# Reviewing a minibinder against a Bacillales DUF5655 protein

The target is a DUF5655 domain-containing protein from Bacillales: MKYSQREFSLELKELIKDTEQSFCAYNKVLLNEYGSIFTNINKKLVLELKKLGKDPFEPNFYSFVSVEIELDKITKVKIEVPIWKTKAYFKGIPLPQNIPGGQVFGKLITLEVAKDVMKEFIEDNSK

The starting design is a 90-residue minibinder: MKPDLIKLIAEISTDDKVKVILVKKVEEGEWRLVLISKDEESLEKIVEKVEKKLDVERLPEFEKANLRSQVIDDVDPNEPYPIVVFRVKN

Modelled complex:
Amino acid sequence: MKYSQREFSLELKELIKDTEQSFCAYNKVLLNEYGSIFTNINKKLVLELKKLGKDPFEPNFYSFVSVEIELDKITKVKIEVPIWKTKAYFKGIPLPQNIPGGQVFGKLITLEVAKDVMKEFIEDNSK
Amino acid sequence: MKPDLIKLIAEISTDDKVKVILVKKVEEGEWRLVLISKDEESLEKIVEKVEKKLDVERLPEFEKANLRSQVIDDVDPNEPYPIVVFRVKN
Repeated sequence: MKYSQREFSLELKELIKDTEQSFCAYNKVLLNEYGSIFTNINKKLVLELKKLGKDPFEPNFYSFVSVEIELDKITKVKIEVPIWKTKAYFKGIPLPQNIPGGQVFGKLITLEVAKDVMKEFIEDNSK
Repeated sequence: MKPDLIKLIAEISTDDKVKVILVKKVEEGEWRLVLISKDEESLEKIVEKVEKKLDVERLPEFEKANLRSQVIDDVDPNEPYPIVVFRVKN
């Protein structure tokens, strides 16, 4: 779902936080379900919510889930699942920062598709 | 990810001097292979092995700016490391 700067409300901020919390809860479910399977094959499943930036309504904010399988101390395989990401634009051209006359847009993930991708990745690598 | 890629990565990662990260950004749909090392000679040896064994395209320096989230836990921001990034072709 794409959001323009006009739609940056307290309700949207709560929706972003609720979405992030839903992924944190799902990370725990997946770790409970699959964690020992990976340990039994000398690998480690790591799931974390990560954030770049402090304010979800500023440009270049990025919250995401990292699903990682540590094959050994120096080798890992991972996917990066975006939750909420903002960019500044001027006349449709992305900018490194917002300028007068520019706008900030945000994109929020669709929960069902992302969770299916996370589980598929884990299952494909659990053998 | 295909089992063949996992096996090849395990063969490549035998050198403790080079970190190997295979990563996919779900939105972009492509796999990237990231090689990180303080030792440039070891890094170039692994780069040659990757290019011989895998169907990859080496990304230029200007495209590396988008890697921050992919390497955030694997580099010390106070000690930049040489990094080589490949796009893995299907």

The site centres on a target β-strand. Binder V20, L22, K24 and V26 pair with it through backbone hydrogen bonds to target I74, K76, K78 and E80. Binder L22, V26 and W31 cover a hydrophobic patch formed by target V77, I79, V81, V117 and F121. The binder's third helix and the following loop meet a more charged surface that includes target K50, K76, K78 and E80.

All structures and effects on binding described here come from prediction, not from laboratory tests. Each variant is built on the best design so far, called the reference, and compared with it. Residues belong to the binder unless marked as the target's.

## V18Y/V20S

V18, in a loop, grazes target I74, while V20 pairs with target I74 and K76 and rests against target T75. The variant's predicted affinity sinks far below the reference. No reliable pose emerges. Serine's weaker preference for strands or tyrosine's bulk could be responsible.

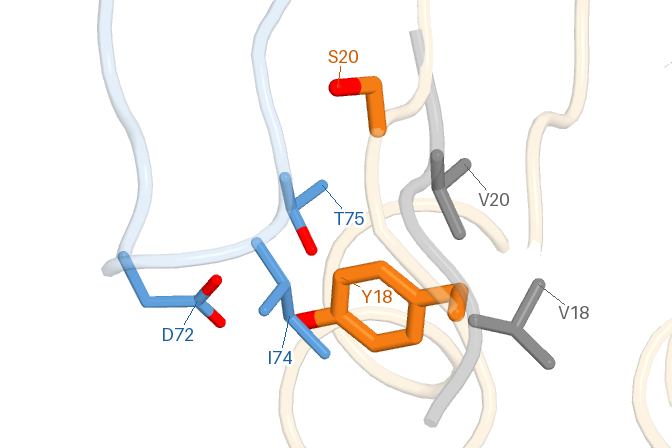
V18Y/V20S laid onto the earlier pose near target D72, I74 and T75, with old side chains gray, new ones orange and target residues blue. Throughout, dashed lines are the polar contacts of just the one model drawn; the description keeps to bonds found in a majority of the models.

## V20I/E61D

V20, beside target T75, gains a carbon, and E61, which has no lasting target contact from the third helix, loses one. Calculations indicate that the pair strongly disfavors complex formation. The binder cannot be placed with confidence, so no contacts explain the cost of such conservative mutations.

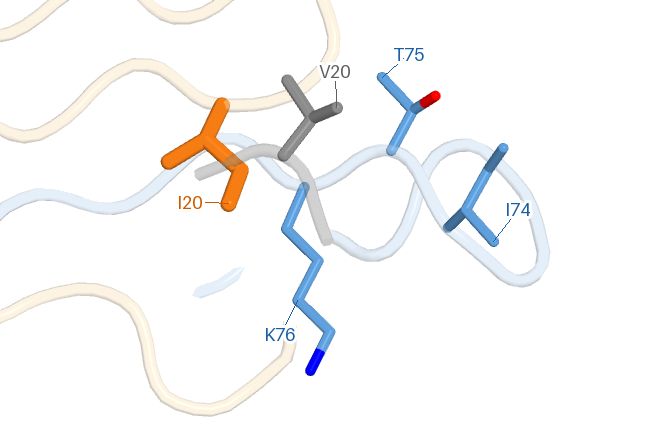
V20I beside target I74, T75 and K76.

## S13N/D73W

Loop residue S13 brushes target D72, I74 and T75. D73 forms a salt bridge with target K50, close to the acidic target E48 and E68. Predicted binding is much lower, with no dependable pose. A large indole may suit this charged patch poorly, although S13N could also contribute.

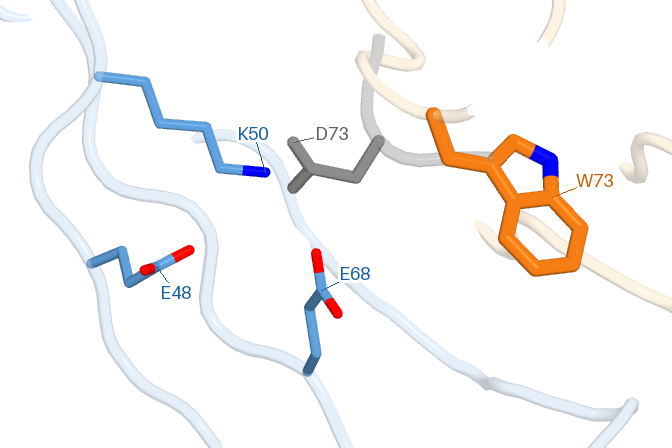
D73W laid onto the earlier pose among target E48, K50 and E68.

## S13P/Q70E

S13 lies at the fringe of the site, and Q70, in the third helix, has a backbone hydrogen bond with target K78. The modelled binder holds the target about as firmly, and the reference stays. E70 keeps that bond, plausibly because it depends little on the side chain. P13 makes no stable contact, and S69 loses its contacts with target Y62 and E80 at no evident net cost.

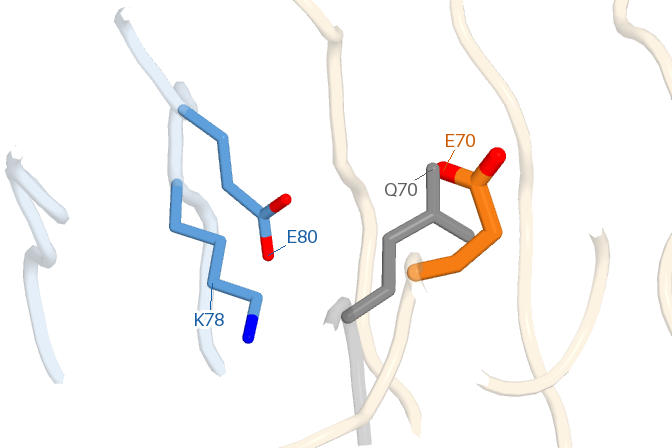
Q70E with target K78 and E80.

## V23W/W31F

Strand residue V23 lies against target K78, and loop residue W31 covers target V77 and F121. In a word, the prediction is worse. W23 still meets target K78, but F31 only skims that residue, and S69 leaves target Y62, F64 and E80. Poorer coverage of the hydrophobic patch is one likely cause.

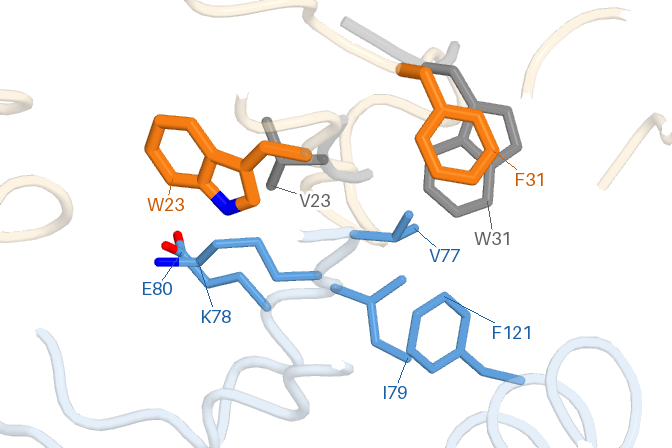
V23W/W31F with target V77, K78, I79, E80 and F121.

## I72D/D74E

In the loop after the third helix, I72 lightly contacts target K50 and L52, and D74 forms a salt bridge with target K76. These mutations are expected to make binding far weaker. No convincing pose results. Putting a charge in place of hydrophobic I72 is the more drastic change and may disturb the loop.

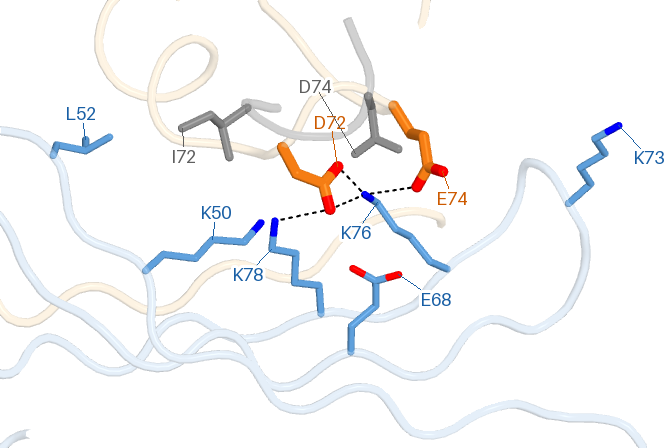
I72D/D74E near target K50, L52, K76 and K78.

## K25N/V71Q

K25 ends the pairing strand against target E80, and loop residue V71 just reaches target K78. Predicted affinity rises, and this variant becomes the reference. N25 hydrogen-bonds to target Y62 and rests on target P82, while Q71 grazes target E80. V23 and V26 gain packing against target E80, although V20, I21 and V26 lose it with target T75, K78 and V117, respectively. The short amide seems well matched to the target tyrosine, but its effect cannot be separated from that of V71Q.

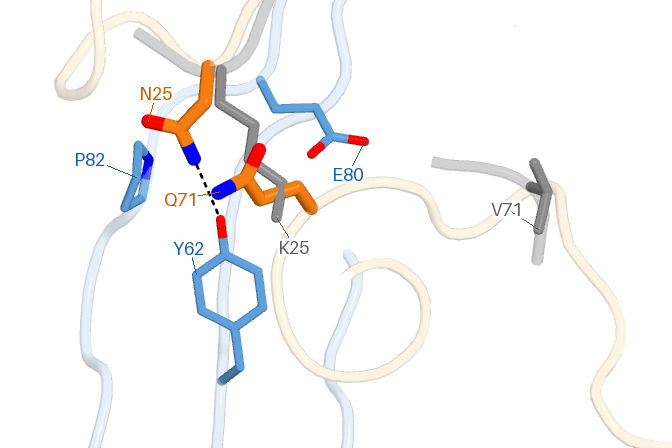
K25N/V71Q with target Y62, E80 and P82.

## I6E/E27D/S69P/Q70Y

In the new reference, I6 in the first helix touches target V77, and E27 meets target P82 and forms a salt bridge with target K107. S69 and Q70 make only glancing contacts, including with target L52. Calculations indicate that the set is neutral toward complex formation, and it is not kept. D27 preserves both contacts, and E6 trades its packing for a salt bridge with target K43. P69 and Y70 stay marginal. New contacts from I9 and Q71 may offset the packing lost at positions 6 and 23.

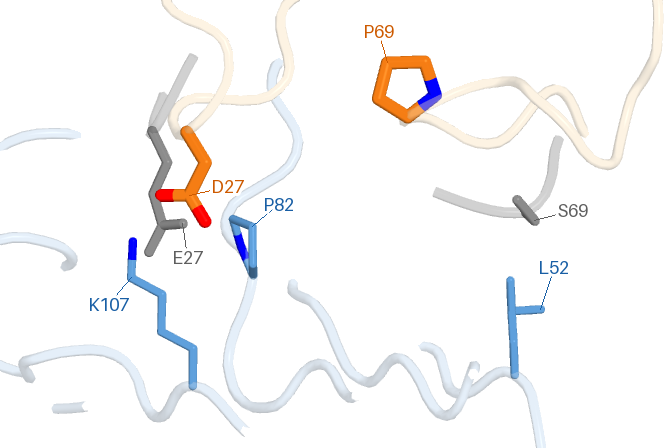
E27D and S69P with target L52, P82 and K107.

## A10L/D74E

A10, in the first helix, has no consistent target contact. D74 forms salt bridges with target K76 and K78 but sits near the like-charged target E68. Predicted binding is higher, and both mutations are carried forward. L10 reaches target L71 and T75, probably filling space that alanine leaves open. E74 keeps the bridge to target K76 without the close approach to target E68. Either change could account for the gain.

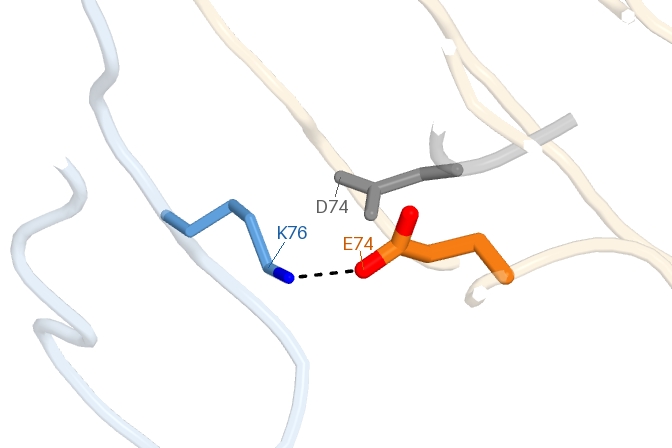
D74E beside target K76, with the old binder laid onto the new pose.

## M1Q/S13A/L22P/E74D

M1 lies against target V77 and F121, S13 now hydrogen-bonds to target T75, and E74 pairs with target K76. Mid-strand, L22 bonds to the backbone of target K76 and K78 and covers target V77. The modelled binder holds the target far less firmly. It adopts a different pose, with P22 on target P94, L95 and P96, A13 on target I93, and Q1 and D74 disengaged. Proline has no backbone NH to donate, so broken strand pairing is the likeliest cause.

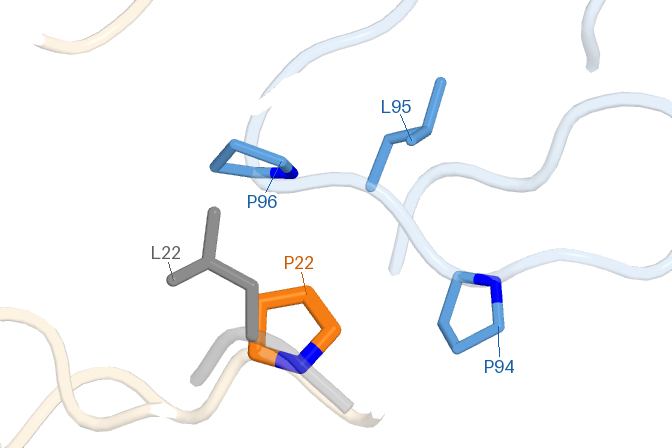
L22P near target P94, L95 and P96, with the old binder laid onto the new pose.

## V18I/E74R

V18 brushes target I74, and E74 has its salt bridge with target K76. The computed verdict is worse. I18 remains peripheral, while R74 finds no stable partner, and packing on target T75 shifts from S13 to V20. A positive charge is plausibly unwelcome beside the target's lysines.

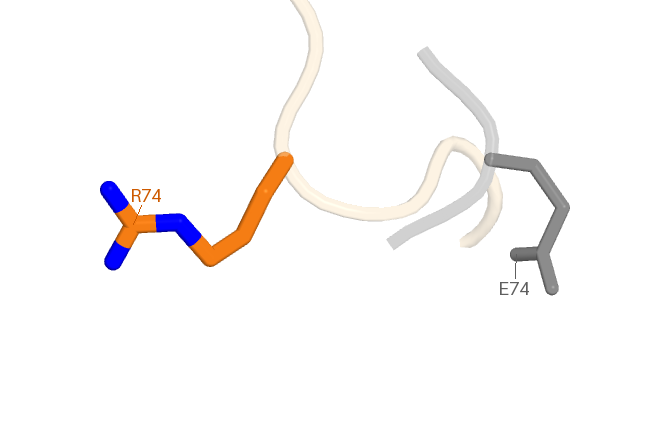
E74R, with the old binder laid onto the new pose and no target residue close enough to draw.

## D15N/D16V/Q70H/E74A

Loop residues D15 and D16 skim target I74, Q70 skims target Y62 and E80, and E74 pairs with target K76. These mutations are expected to leave binding much the same, and the reference stands. N15 and V16 stay at the margin. A74 gives up the salt bridge, while H70 settles against target L52 and F64. Either the new packing compensates or the bridge is worth little.

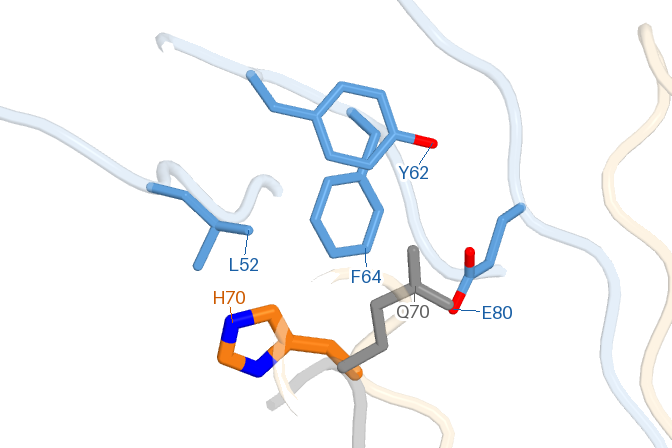
Q70H with target L52, Y62, F64 and E80.

## D16Y/Q70E

D16 has only slight contact with target I74, as does Q70 with target Y62 and E80. Predicted affinity falls below the reference. Y16 makes no lasting contact, E70 leans on target L52, and S13 loses its packing against target T75. Q70E appears in an earlier neutral variant, which casts some suspicion on D16Y, but the reference has since changed.

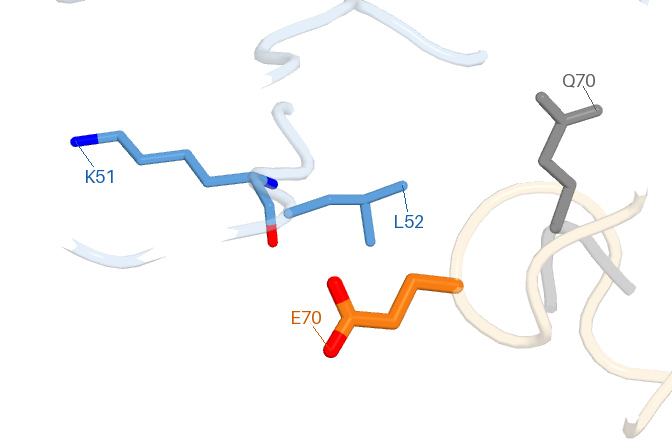
Q70E near target K51 and L52, with the old binder laid onto the new pose.

## N25D/S37A

N25 hydrogen-bonds to target Y62 and touches target P82, whereas loop residue S37 has no regular target contact. Calculations indicate that the pair disfavors complex formation. D25 retains both contacts but brings a negative charge close to target E80, and A37 remains uninvolved. Repulsion is the likely cause, though S37A could act through the fold.

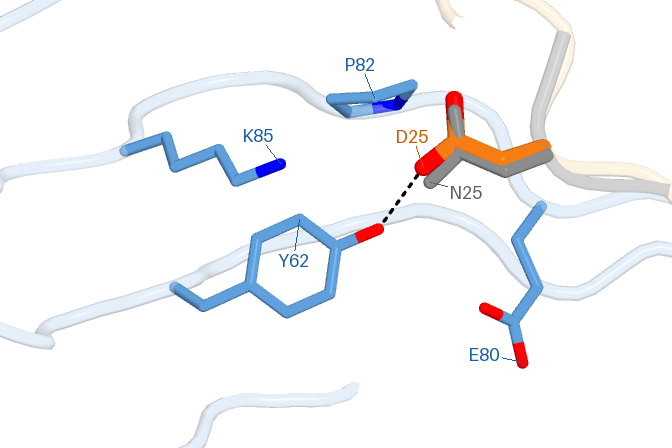
N25D with target Y62, E80, P82 and K85.

## L10I/V20P

L10 rests on target L71 and T75, and V20 pairs with the backbone of target I74 and K76. Computed binding is far lower. P20 loses those hydrogen bonds, and I10 merely grazes target D72. K19 also comes near the like-charged target K76, and V26 loses packing against target E80. Proline probably frays the strand pairing, and β-branched isoleucine may lack leucine's reach.

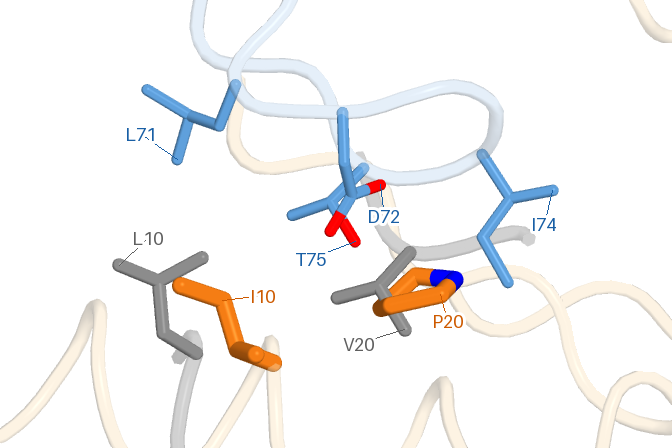
L10I/V20P with target L71, D72, I74 and T75.

## K2L/D4E/D16P/F62L

K2 and D4 in the first helix and F62 in the third have no sustained target contact, while D16 brushes target I74. The modelled binder holds the target more firmly and becomes the reference. L2 just reaches target V77, F121 and N125, P16 stays marginal, and E4 and L62 remain off the interface. Q70 gains a hydrogen bond to target K78, while D73 loses its bridge to target K50. These small shifts do not clearly explain the gain.

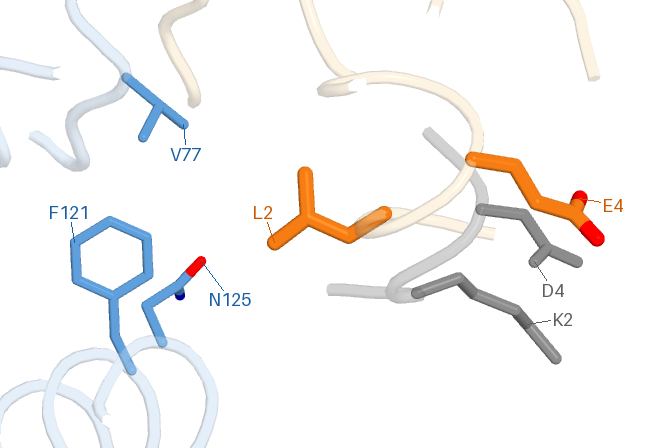
K2L and D4E with target V77, F121 and N125.

## L2F/K24L

L2 sits at the rim of the hydrophobic patch by target V77 and F121, and K24 pairs with the backbone of target K78 and E80. In short, the prediction is far worse. F2 has no stable contact, yet L24 keeps the backbone bonds and adds packing against target I79. The contacts do not account for so large a loss.

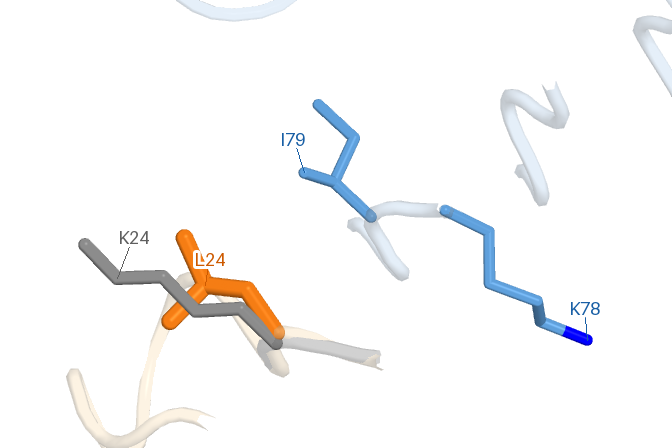
K24L beside target K78 and I79.

## I21V/P80N

Strand residue I21 lies against target K76 and K78, while loop residue P80 has no persistent target contact. The pair is expected to make little difference to binding and is not kept. V21 touches the same lysines and N80 stays uninvolved, suggesting that a smaller β-branched residue suffices at position 21.

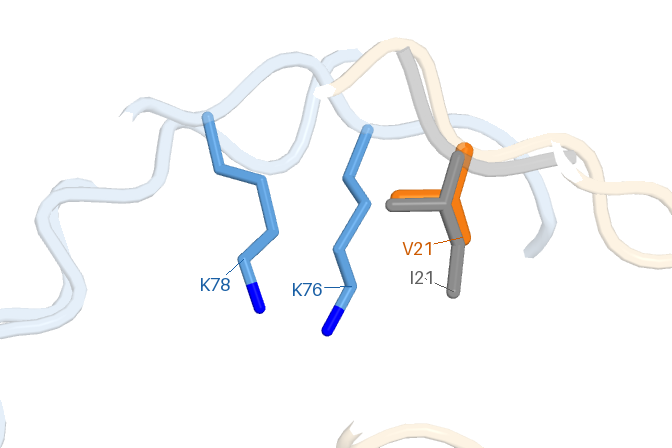
I21V beside target K76 and K78.

## The final design and what the target wants

The best design carries K2L/D4E/A10L/D16P/K25N/F62L/V71Q/D74E and is predicted to bind far better than the start, with a confidently modelled interface. Its sequence is: MLPELIKLILEISTDPKVKVILVKNVEEGEWRLVLISKDEESLEKIVEKVEKKLDVERLPELEKANLRSQQIDEVDPNEPYPIVVFRVKN

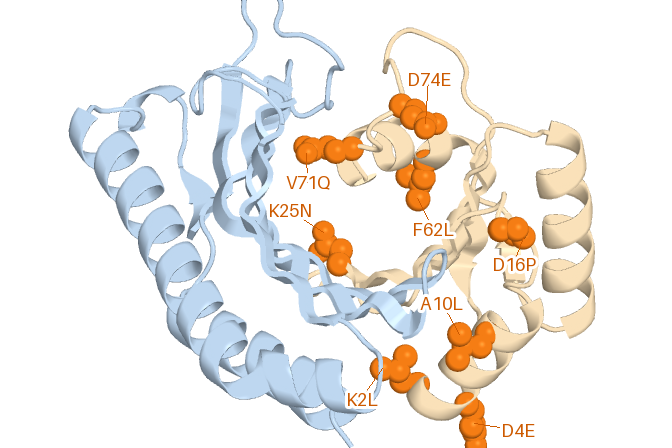
The final complex, with the target pale blue, the binder pale orange and side chains that differ from the start as orange spheres.

Above all, the predictions favor intact backbone pairing from binder positions 20, 22, 24 and 26 to the target stretch from I74 to E80. Hydrophobic side chains support it: L22 and W31 on target V77, V26 on target I79, V81 and V117, and L10 on target L71 and T75. Isoleucine or valine suits position 21, and V23 lies across target K78 and E80.

Around this core, the favored design places a neutral amide at 25 for target Y62, an acid at 27 for target K107, S13 on target T75, and Q70 by target K78 and E80. Position 70 accepts varied side chains in neutral variants, and a salt bridge from position 74 appears dispensable in at least one combination.

The predictions argue against proline in the pairing strand, a negative charge at 25 and a positive one at 74. They also advise caution in replacing V20, K24, W31, I72 or D73. Every variant combines mutations, so these preferences for single positions remain inferences.